# Minibinder substitutions against a MarR family regulator

The target is a MarR family winged helix-turn-helix transcriptional regulator from Companilactobacillus.

Target sequence: MKNIGYLAQDISILHRQYYKDTREQFDALKLNPTAACILLSVGDYPEITQNHVARLLVVDKGLATREIKKMETLGYLSKHDGSGKSKILELTENGAQVVDQIQDIRKKWWEKRFADTGLTEDSPLVASIERVVDSIVDPVEE

Starting binder sequence: MTVEELIEEAKEIIRDRLSGDDDDDMSEEDVVNIVRQLAENYDADDEAYREVRAAALEFFREQ

Folding the sequences together gives this model.
Amino acid sequence: MKNIGYLAQDISILHRQYYKDTREQFDALKLNPTAACILLSVGDYPEITQNHVARLLVVDKGLATREIKKMETLGYLSKHDGSGKSKILELTENGAQVVDQIQDIRKKWWEKRFADTGLTEDSPLVASIERVVDSIVDPVEE
Amino acid sequence: MTVEELIEEAKEIIRDRLSGDDDDDMSEEDVVNIVRQLAENYDADDEAYREVRAAALEFFREQ
């Protein structure tokens, strides 16, 4: 029986395998892993700021800014001035369609992992991981 | 992306962050985190990661 510290290795393995398996599909969308997560977050939290999305995803704010600029150029999102120093982000109609494709890619990958091991989406694993993540990330203030 | 392209991307991120009006100071730890995240985004191997990191830190230290 491995100790709980082995979860770090397990998460790293899952992340690397996910990236390898989905790389071509995301390349077709012109998204790298960071950009895809940012775009999904903009879909989940309308009017989220650039600084908030970087904190939510534990991504360097400068890297997030550059990925957001690339996605704005691609027509996936738009930036607007907010009340603070950070820009507010919104999905375009095209960005919303891309978000749907991202969600399908991620869902299919995880469905395969669960199918191969006999797990279902109702597994306590899903809820438990979400609870741990929620303990780390700052909630988006409305 | 080649190593050279990753180095230039890292430099651009550093330049943009240092030129901003934010009152956050940039540290060498921030540079290392930028390079790590870039390497992950582009599936760079360990050798490429170390080369990009060295170049990015050298660039940052000269700013």

All structures and changes in binding described here are computed predictions, not measurements.

Round 1. R17Y + D22V + D43M is expected to enhance affinity over the starting design and becomes the reference, the design that further substitutions are made on and compared with. In the binder's first helix, Arg17 forms a salt bridge with target Asp60 but also lies against the like-charged Lys61. Tyr17 avoids that repulsion, packs on Asp60 and Gly62, and hydrogen-bonds to Asp60 and the Gly62 backbone. In the binder's loops, Val22 trades a salt bridge with target Lys61 for packing on Lys61 and Gly62, and Met43 extends the contact with target Tyr19 to His15 and Arg16. Broader packing plausibly outweighs the lost salt bridges, which include that of binder Asp16 with target Arg66, but the credit cannot be divided among the substitutions.

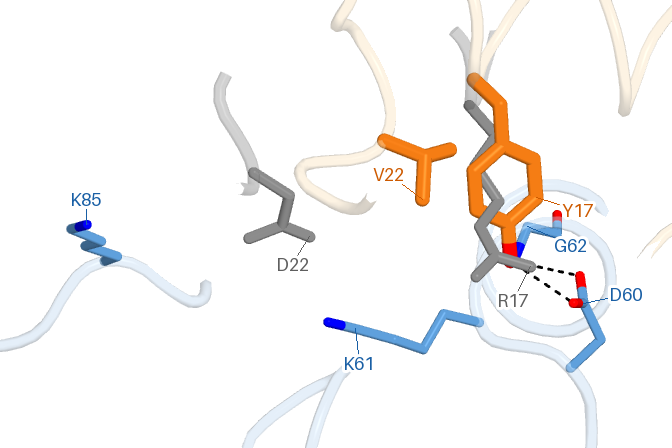
R17Y and D22V near target Asp60, Lys61 and Gly62, with old side chains in gray, new ones in orange and target residues in blue. These views use one predicted model apiece and draw its polar contacts as dashes; the text goes by what most predictions agree on, which may be fewer bonds.

Round 2. Q37H is expected to reduce affinity and is not kept. From the binder's second helix, Gln37 hydrogen-bonds to the backbone of Val58 and Asp60 in a target loop. His37 rests against target Val59 and Leu63 but makes neither bond. The shorter, more rigid imidazole probably cannot reach backbone groups that the flexible amide can.

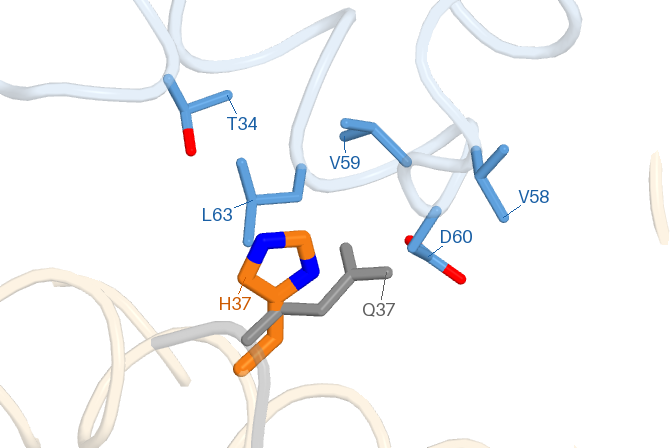
Q37H with target Thr34, Val58, Val59, Asp60 and Leu63.

Round 3. E12I leaves predicted affinity about the same, so the reference stands. Glutamate and isoleucine at this first-helix position both lie against target Arg66, suggesting that the contact does not depend on charge. A salt bridge appears between binder Asp16 and target Lys69 without a clear benefit.

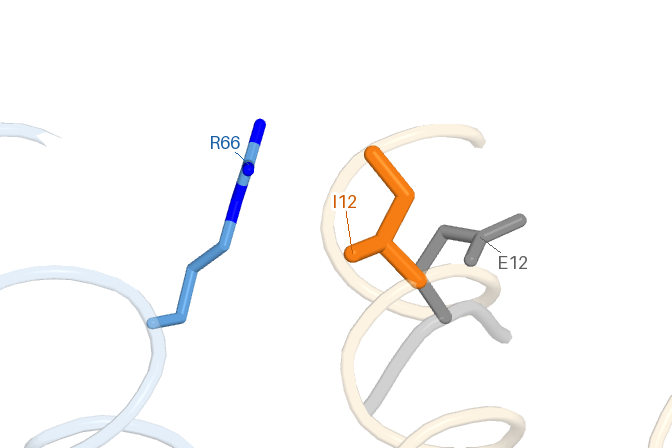
E12I beside target Arg66.

Round 4. With I34A, no appreciable change in affinity is expected, and the binder keeps Ile34. Alanine still touches target Asp60 from the second helix, so a large side chain seems unnecessary here. Elsewhere, binder Asp16 and Asp21 pair with target Lys69 and binder Val22 reaches target Thr65, while binder Leu38 loses contact with target Leu63. These shifts may offset one another.

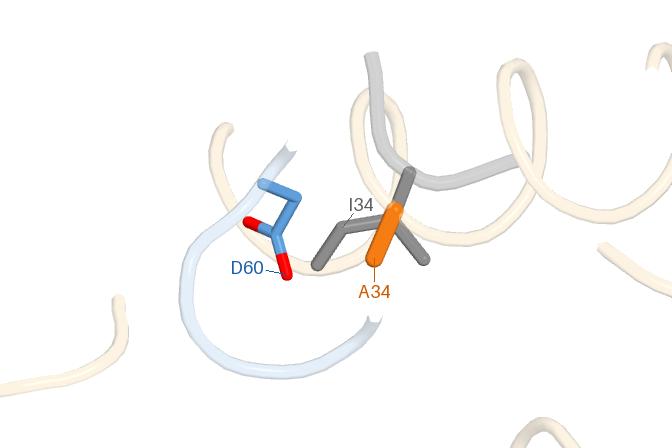
I34A beside target Asp60.

Round 5. L38K is predicted to have little effect on affinity and is not carried forward. Lys38, in the binder's second helix, packs on target Leu63 as leucine does, presumably through its aliphatic stem, but brings a positive charge near target Lys70. Meanwhile, target Arg66 exchanges its salt bridge with binder Glu9 for bridges with Glu12 and Asp16. The Leu63 contact evidently does not require leucine.

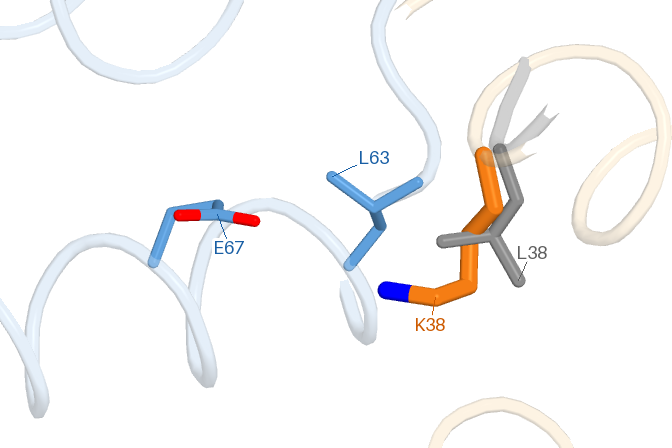
L38K with target Leu63 and Glu67.

Round 6. D24A + E40K is expected to reduce affinity, and both are dropped. Asp24, in the loop after the binder's first helix, forms a salt bridge with target Lys61, whereas alanine makes no lasting contact. Binder position 40, in the second helix, only grazes target His15 as either glutamate or lysine. Binder Gln37 also loses its bond to the backbone of target Val58. The missing polar contacts are a likely cause, though neither substitution is tested alone.

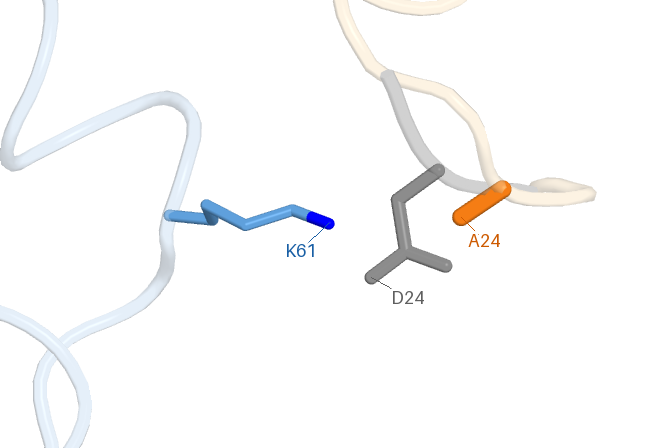
D24A near target Lys61.

Round 7. For E9F + D23H, affinity is expected to fall, and the reference is unchanged. Glu9 in the binder's first helix forms salt bridges with target Arg66 and Lys70. Phe9 packs against these residues and Leu63 but cannot complement their charge. In the binder loop, His23 gives up the faint contacts of Asp23 with target Lys61 and Lys85. Binder Glu12 and Asp16 now pair with Arg66, but Ile13 and Val22 lose some packing. Removing acidic groups from opposite a basic surface may explain the decline.

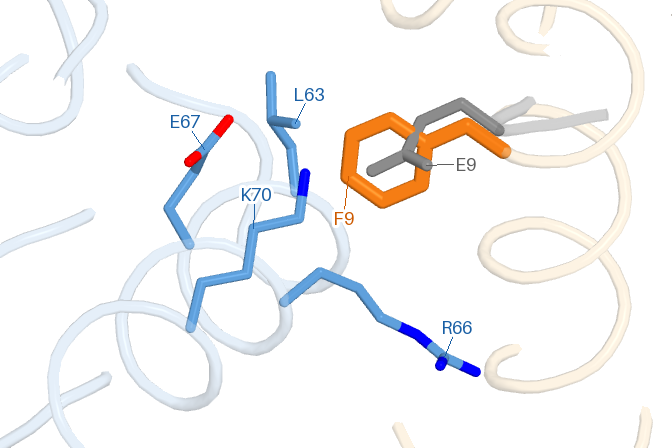
E9F with target Leu63, Arg66, Glu67 and Lys70.

Round 8. Y17Q is expected to reduce affinity, so Tyr17 stays. Glutamine still touches target Gly62, but loses the packing on Asp60 and the hydrogen bonds to Asp60 and the Gly62 backbone. Binder Val22 also slips off Gly62. This single substitution shows that tyrosine contributes in the model, probably because a flat ring can lie close to glycine while holding a hydroxyl in bonding position.

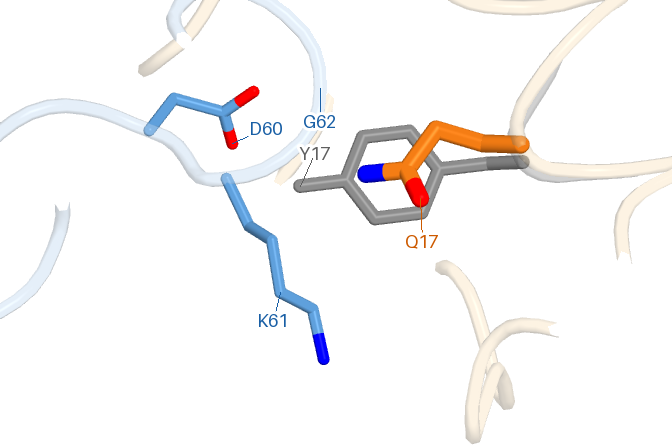
Y17Q with target Asp60, Lys61 and Gly62.

Round 9. D16L + D21E is expected to enhance affinity and becomes the new reference. Asp16, in the binder's first helix, hardly meets target Arg66, while Leu16 packs on both Thr65 and Arg66. In the following loop, Asp21 has no steady partner, but the longer Glu21 forms a salt bridge with target Lys69. Binder Val22 loses contact with target Gly62. Either the added nonpolar contact or the new ion pair could account for the gain.

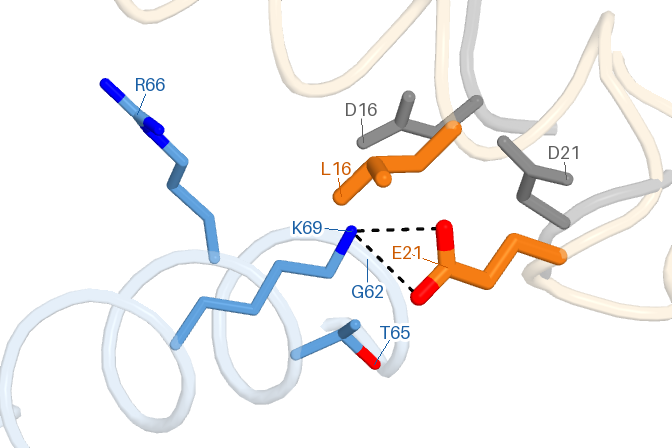
D16L and D21E with target Gly62, Thr65, Arg66 and Lys69.

Round 10. N41D is expected to enhance affinity further and is carried forward. Asn41, in the binder's second helix, hydrogen-bonds to target Asn32 and to the side chain and backbone of Thr34. Asp41 gives up the Asn32 bond, keeps those to Thr34, and packs against Asn32, Pro33 and Thr34. These target residues lie at the start of a helix, where free backbone NH groups and a partial positive charge generally suit a carboxylate. That may be why aspartate does better than an amide of almost the same shape.

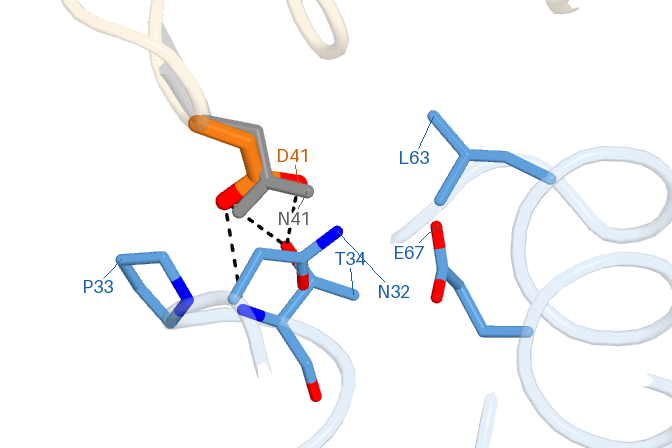
N41D with target Asn32, Pro33, Thr34, Leu63 and Glu67.

Round 11. Y17W + D41Y is expected to reduce affinity sharply and is discarded. Binder Trp17 keeps a hydrogen bond to target Asp60 and packs from Asp60 to Gly62, but lacks the bond to the Gly62 backbone. Binder Tyr41 touches target Asn32 and Pro33 and loses all contact with Thr34. Elsewhere, binder Glu9 loses its salt bridge with target Lys70, and binder Asp30 comes near the like-charged target Asp60. The larger rings apparently cannot replace the lost hydrogen bonds, though their separate costs are unknown.

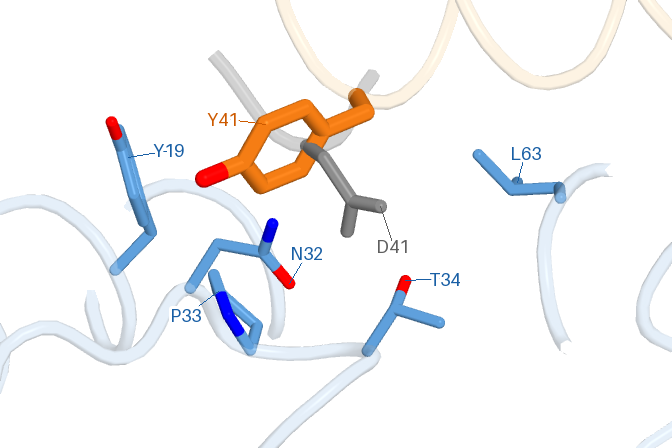
D41Y with target Tyr19, Asn32, Pro33, Thr34 and Leu63.

Round 12. E12I + D30I is expected to enhance affinity and becomes the reference. Binder Ile12 packs on target Arg66, as Glu12 does. In the binder's second helix, Asp30 has no steady contact and Ile30 only brushes target Asp60, so the contacts explain little. E12I alone is neutral in round 3, which hints at a benefit from removing negative charge near Asp60. However, the background has changed since then, and D30I is not tested alone.

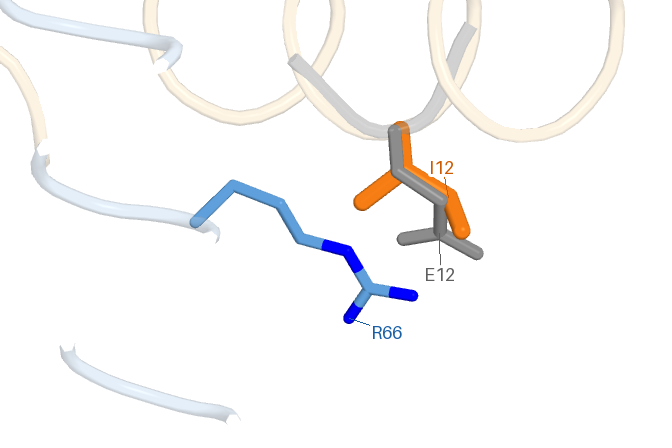
E12I next to target Arg66.

Round 13. I12Q + I34K + Q37N is expected to reduce affinity greatly and is not kept. The model cannot place this binder on the target with confidence, so its contacts are unknown. In the reference, binder Ile12 packs on target Arg66, Ile34 on Asp60, and Gln37 bonds to the backbone of Val58 and Asp60. Asparagine may be too short for those bonds, but any of the substitutions could contribute.

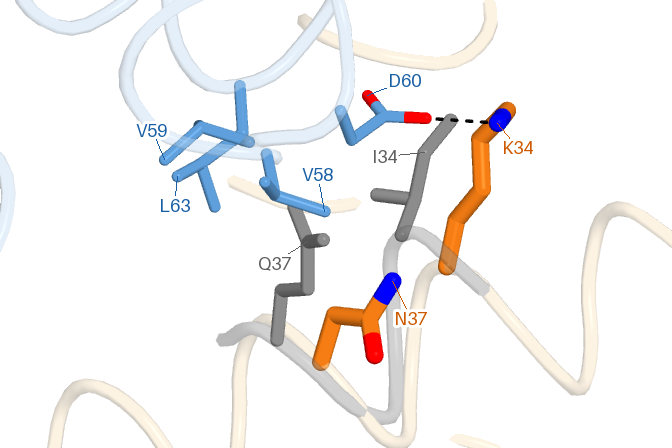
Q37N and I34K with target Val58, Val59, Asp60 and Leu63.

Round 14. L16V + I34T is expected to lower affinity, and the reference stands. Binder Leu16 now spans target Thr65, Arg66 and Lys69, whereas the shorter valine reaches only Thr65. Binder Thr34 replaces packing on target Asp60 with a hydrogen bond, and binder Asp23 gains a salt bridge with target Lys61. These gains apparently do not make up for the reduced packing, which extends to binder Val22 on target Gly62 and binder Leu38 on target Leu63.

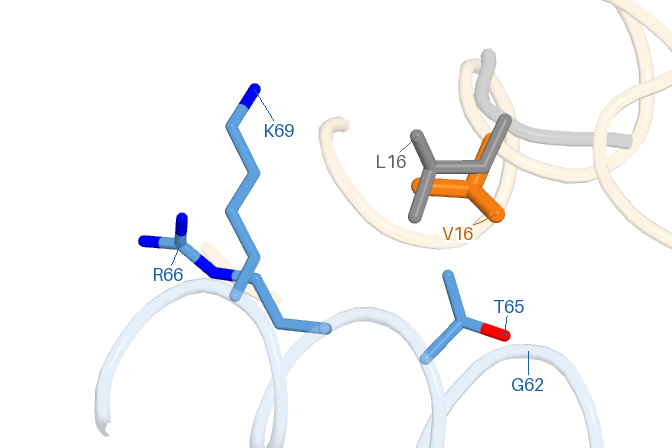
L16V with target Gly62, Thr65, Arg66 and Lys69.

Round 15. A large drop in affinity is expected from I12T + Q37N + D41R, and none of them is retained. Binder Thr12 still packs on target Arg66. Binder Asn37 touches target Leu63 but no longer bonds to the backbone of Val58 and Asp60. Binder Arg41 forms a salt bridge with target Glu67 and leaves Asn32, Pro33 and Thr34, while neighboring Tyr42 loses its packing on Asn32. Losing the backbone hydrogen bonds at both sites probably costs much more than the salt bridge returns.

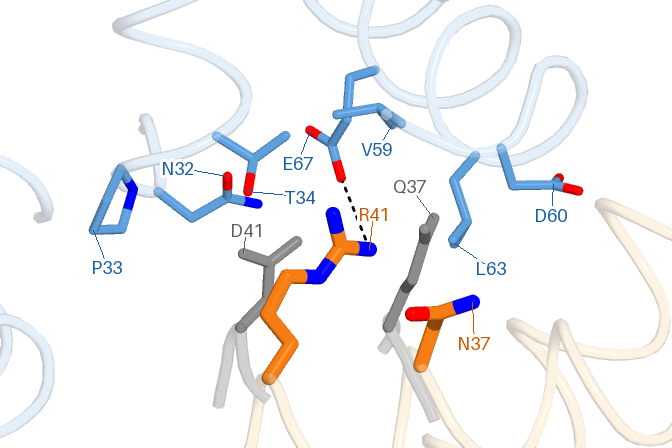
D41R and Q37N with target Asn32, Pro33, Thr34, Val59, Asp60, Leu63 and Glu67.

Round 16. E9Y + L16M + I30Y is expected to reduce affinity substantially and is set aside. Binder Tyr9 exchanges the salt bridge with target Arg66 for packing on it and a hydrogen bond to Glu67. Binder Met16 keeps target Thr65 and Arg66 but loses Lys69, and binder Tyr30, like isoleucine, scarcely touches target Asp60. As in round 7, an aromatic residue at position 9 coincides with binder Ile13 losing contact with Arg66. These changes only partly explain so large a decline.

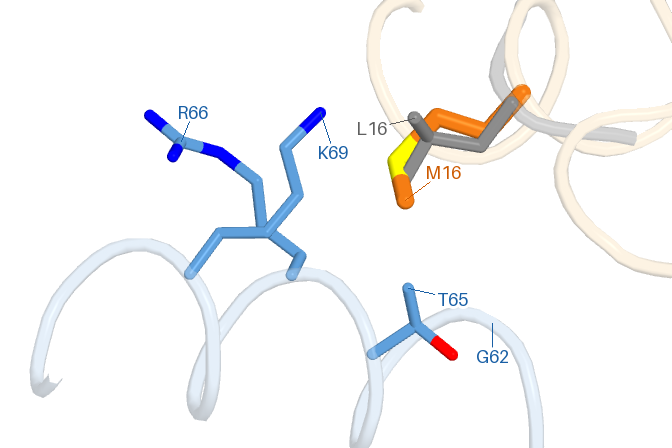
L16M with target Gly62, Thr65, Arg66 and Lys69.

Round 17. L16V + E21S + M43A is expected to reduce affinity, leaving the reference in place. Each substitution shortens a binder side chain and removes contact. Val16 again reaches only target Thr65, Ser21 loses the salt bridge with target Lys69, and Ala43 keeps target Tyr19 but not Arg16. Binder Val22 also comes off target Gly62. Reach seems to matter, although the individual effects are not separated.

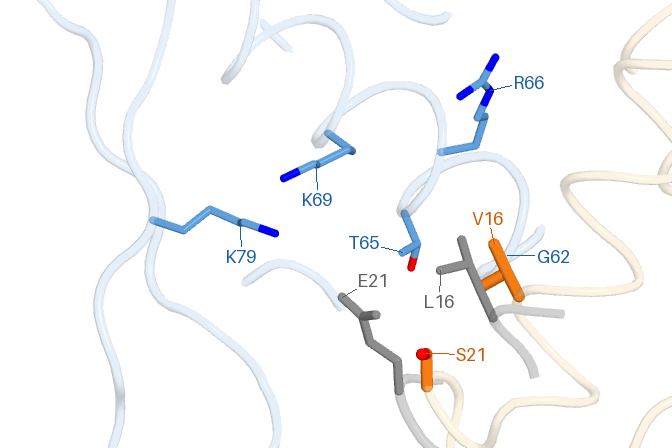
L16V and E21S with target Gly62, Thr65, Arg66, Lys69 and Lys79.

Round 18. D25P is expected to leave affinity essentially unchanged and is not adopted. Neither residue makes a steady contact with the target from this binder loop position, which appears to tolerate both the loss of charge and a stiffer backbone.

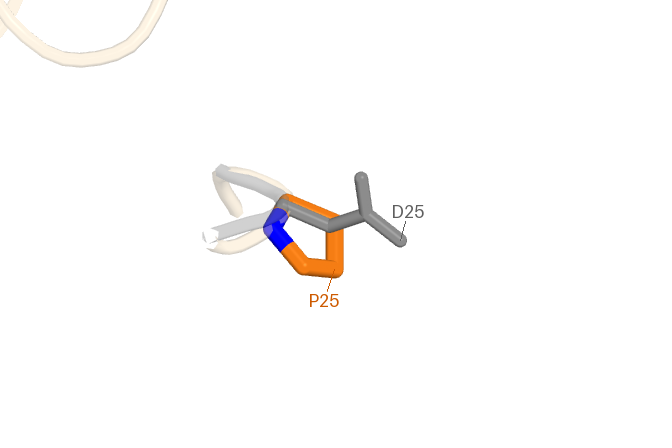
D25P, with no target residue close enough to be drawn.

The best design overall is the reference from round 12, carrying E12I + D16L + R17Y + D21E + D22V + D30I + N41D + D43M. It has a confidently predicted interface and is expected to bind far more strongly than the starting design.

Final binder sequence: MTVEELIEEAKIIIRLYLSGEVDDDMSEEIVVNIVRQLAEDYMADDEAYREVRAAALEFFREQ

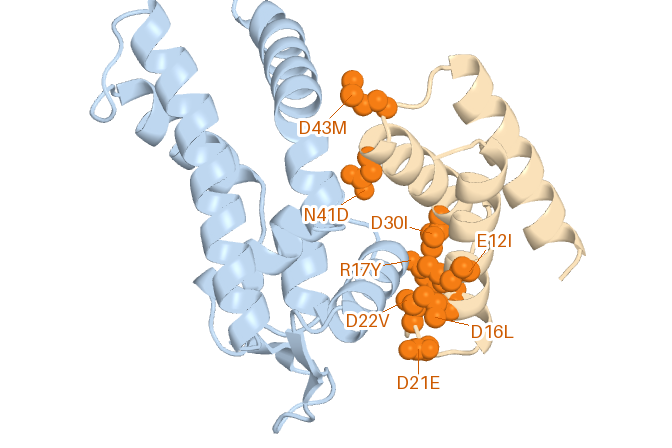
The whole final complex, with the target in pale blue, the binder in pale orange and side chains that differ from the start as orange spheres.

The predictions favor a binder that hydrogen-bonds to the target's backbone with well-fitting side chains. Single substitutions give the clearest support to binder Tyr17 at target Asp60 and Gly62, Gln37 at the Val58 to Asp60 loop, and Asp41 at Thr34. Around these, the favored designs have nonpolar packing: binder Ile13 and Leu16 along the target helix from Gly62 to Lys69, Val22 near Lys61, and Met43 on Arg16 and Tyr19. They also place acidic residues at binder positions 9, 21 and 24, facing target Arg66, Lys69 and Lys61. Evidence for these surrounding positions is less direct, coming from combined substitutions or, for Ile13, contacts alone.

Binder positions 12, 25, 34 and 38 each tolerate the single substitution tried. The predictions argue against replacing Tyr17 or Gln37 and, with less certainty, against bulky or positive residues at 41, aromatic residues at 9, shorter side chains at 16, 21 and 43, and removal of the charge at 24.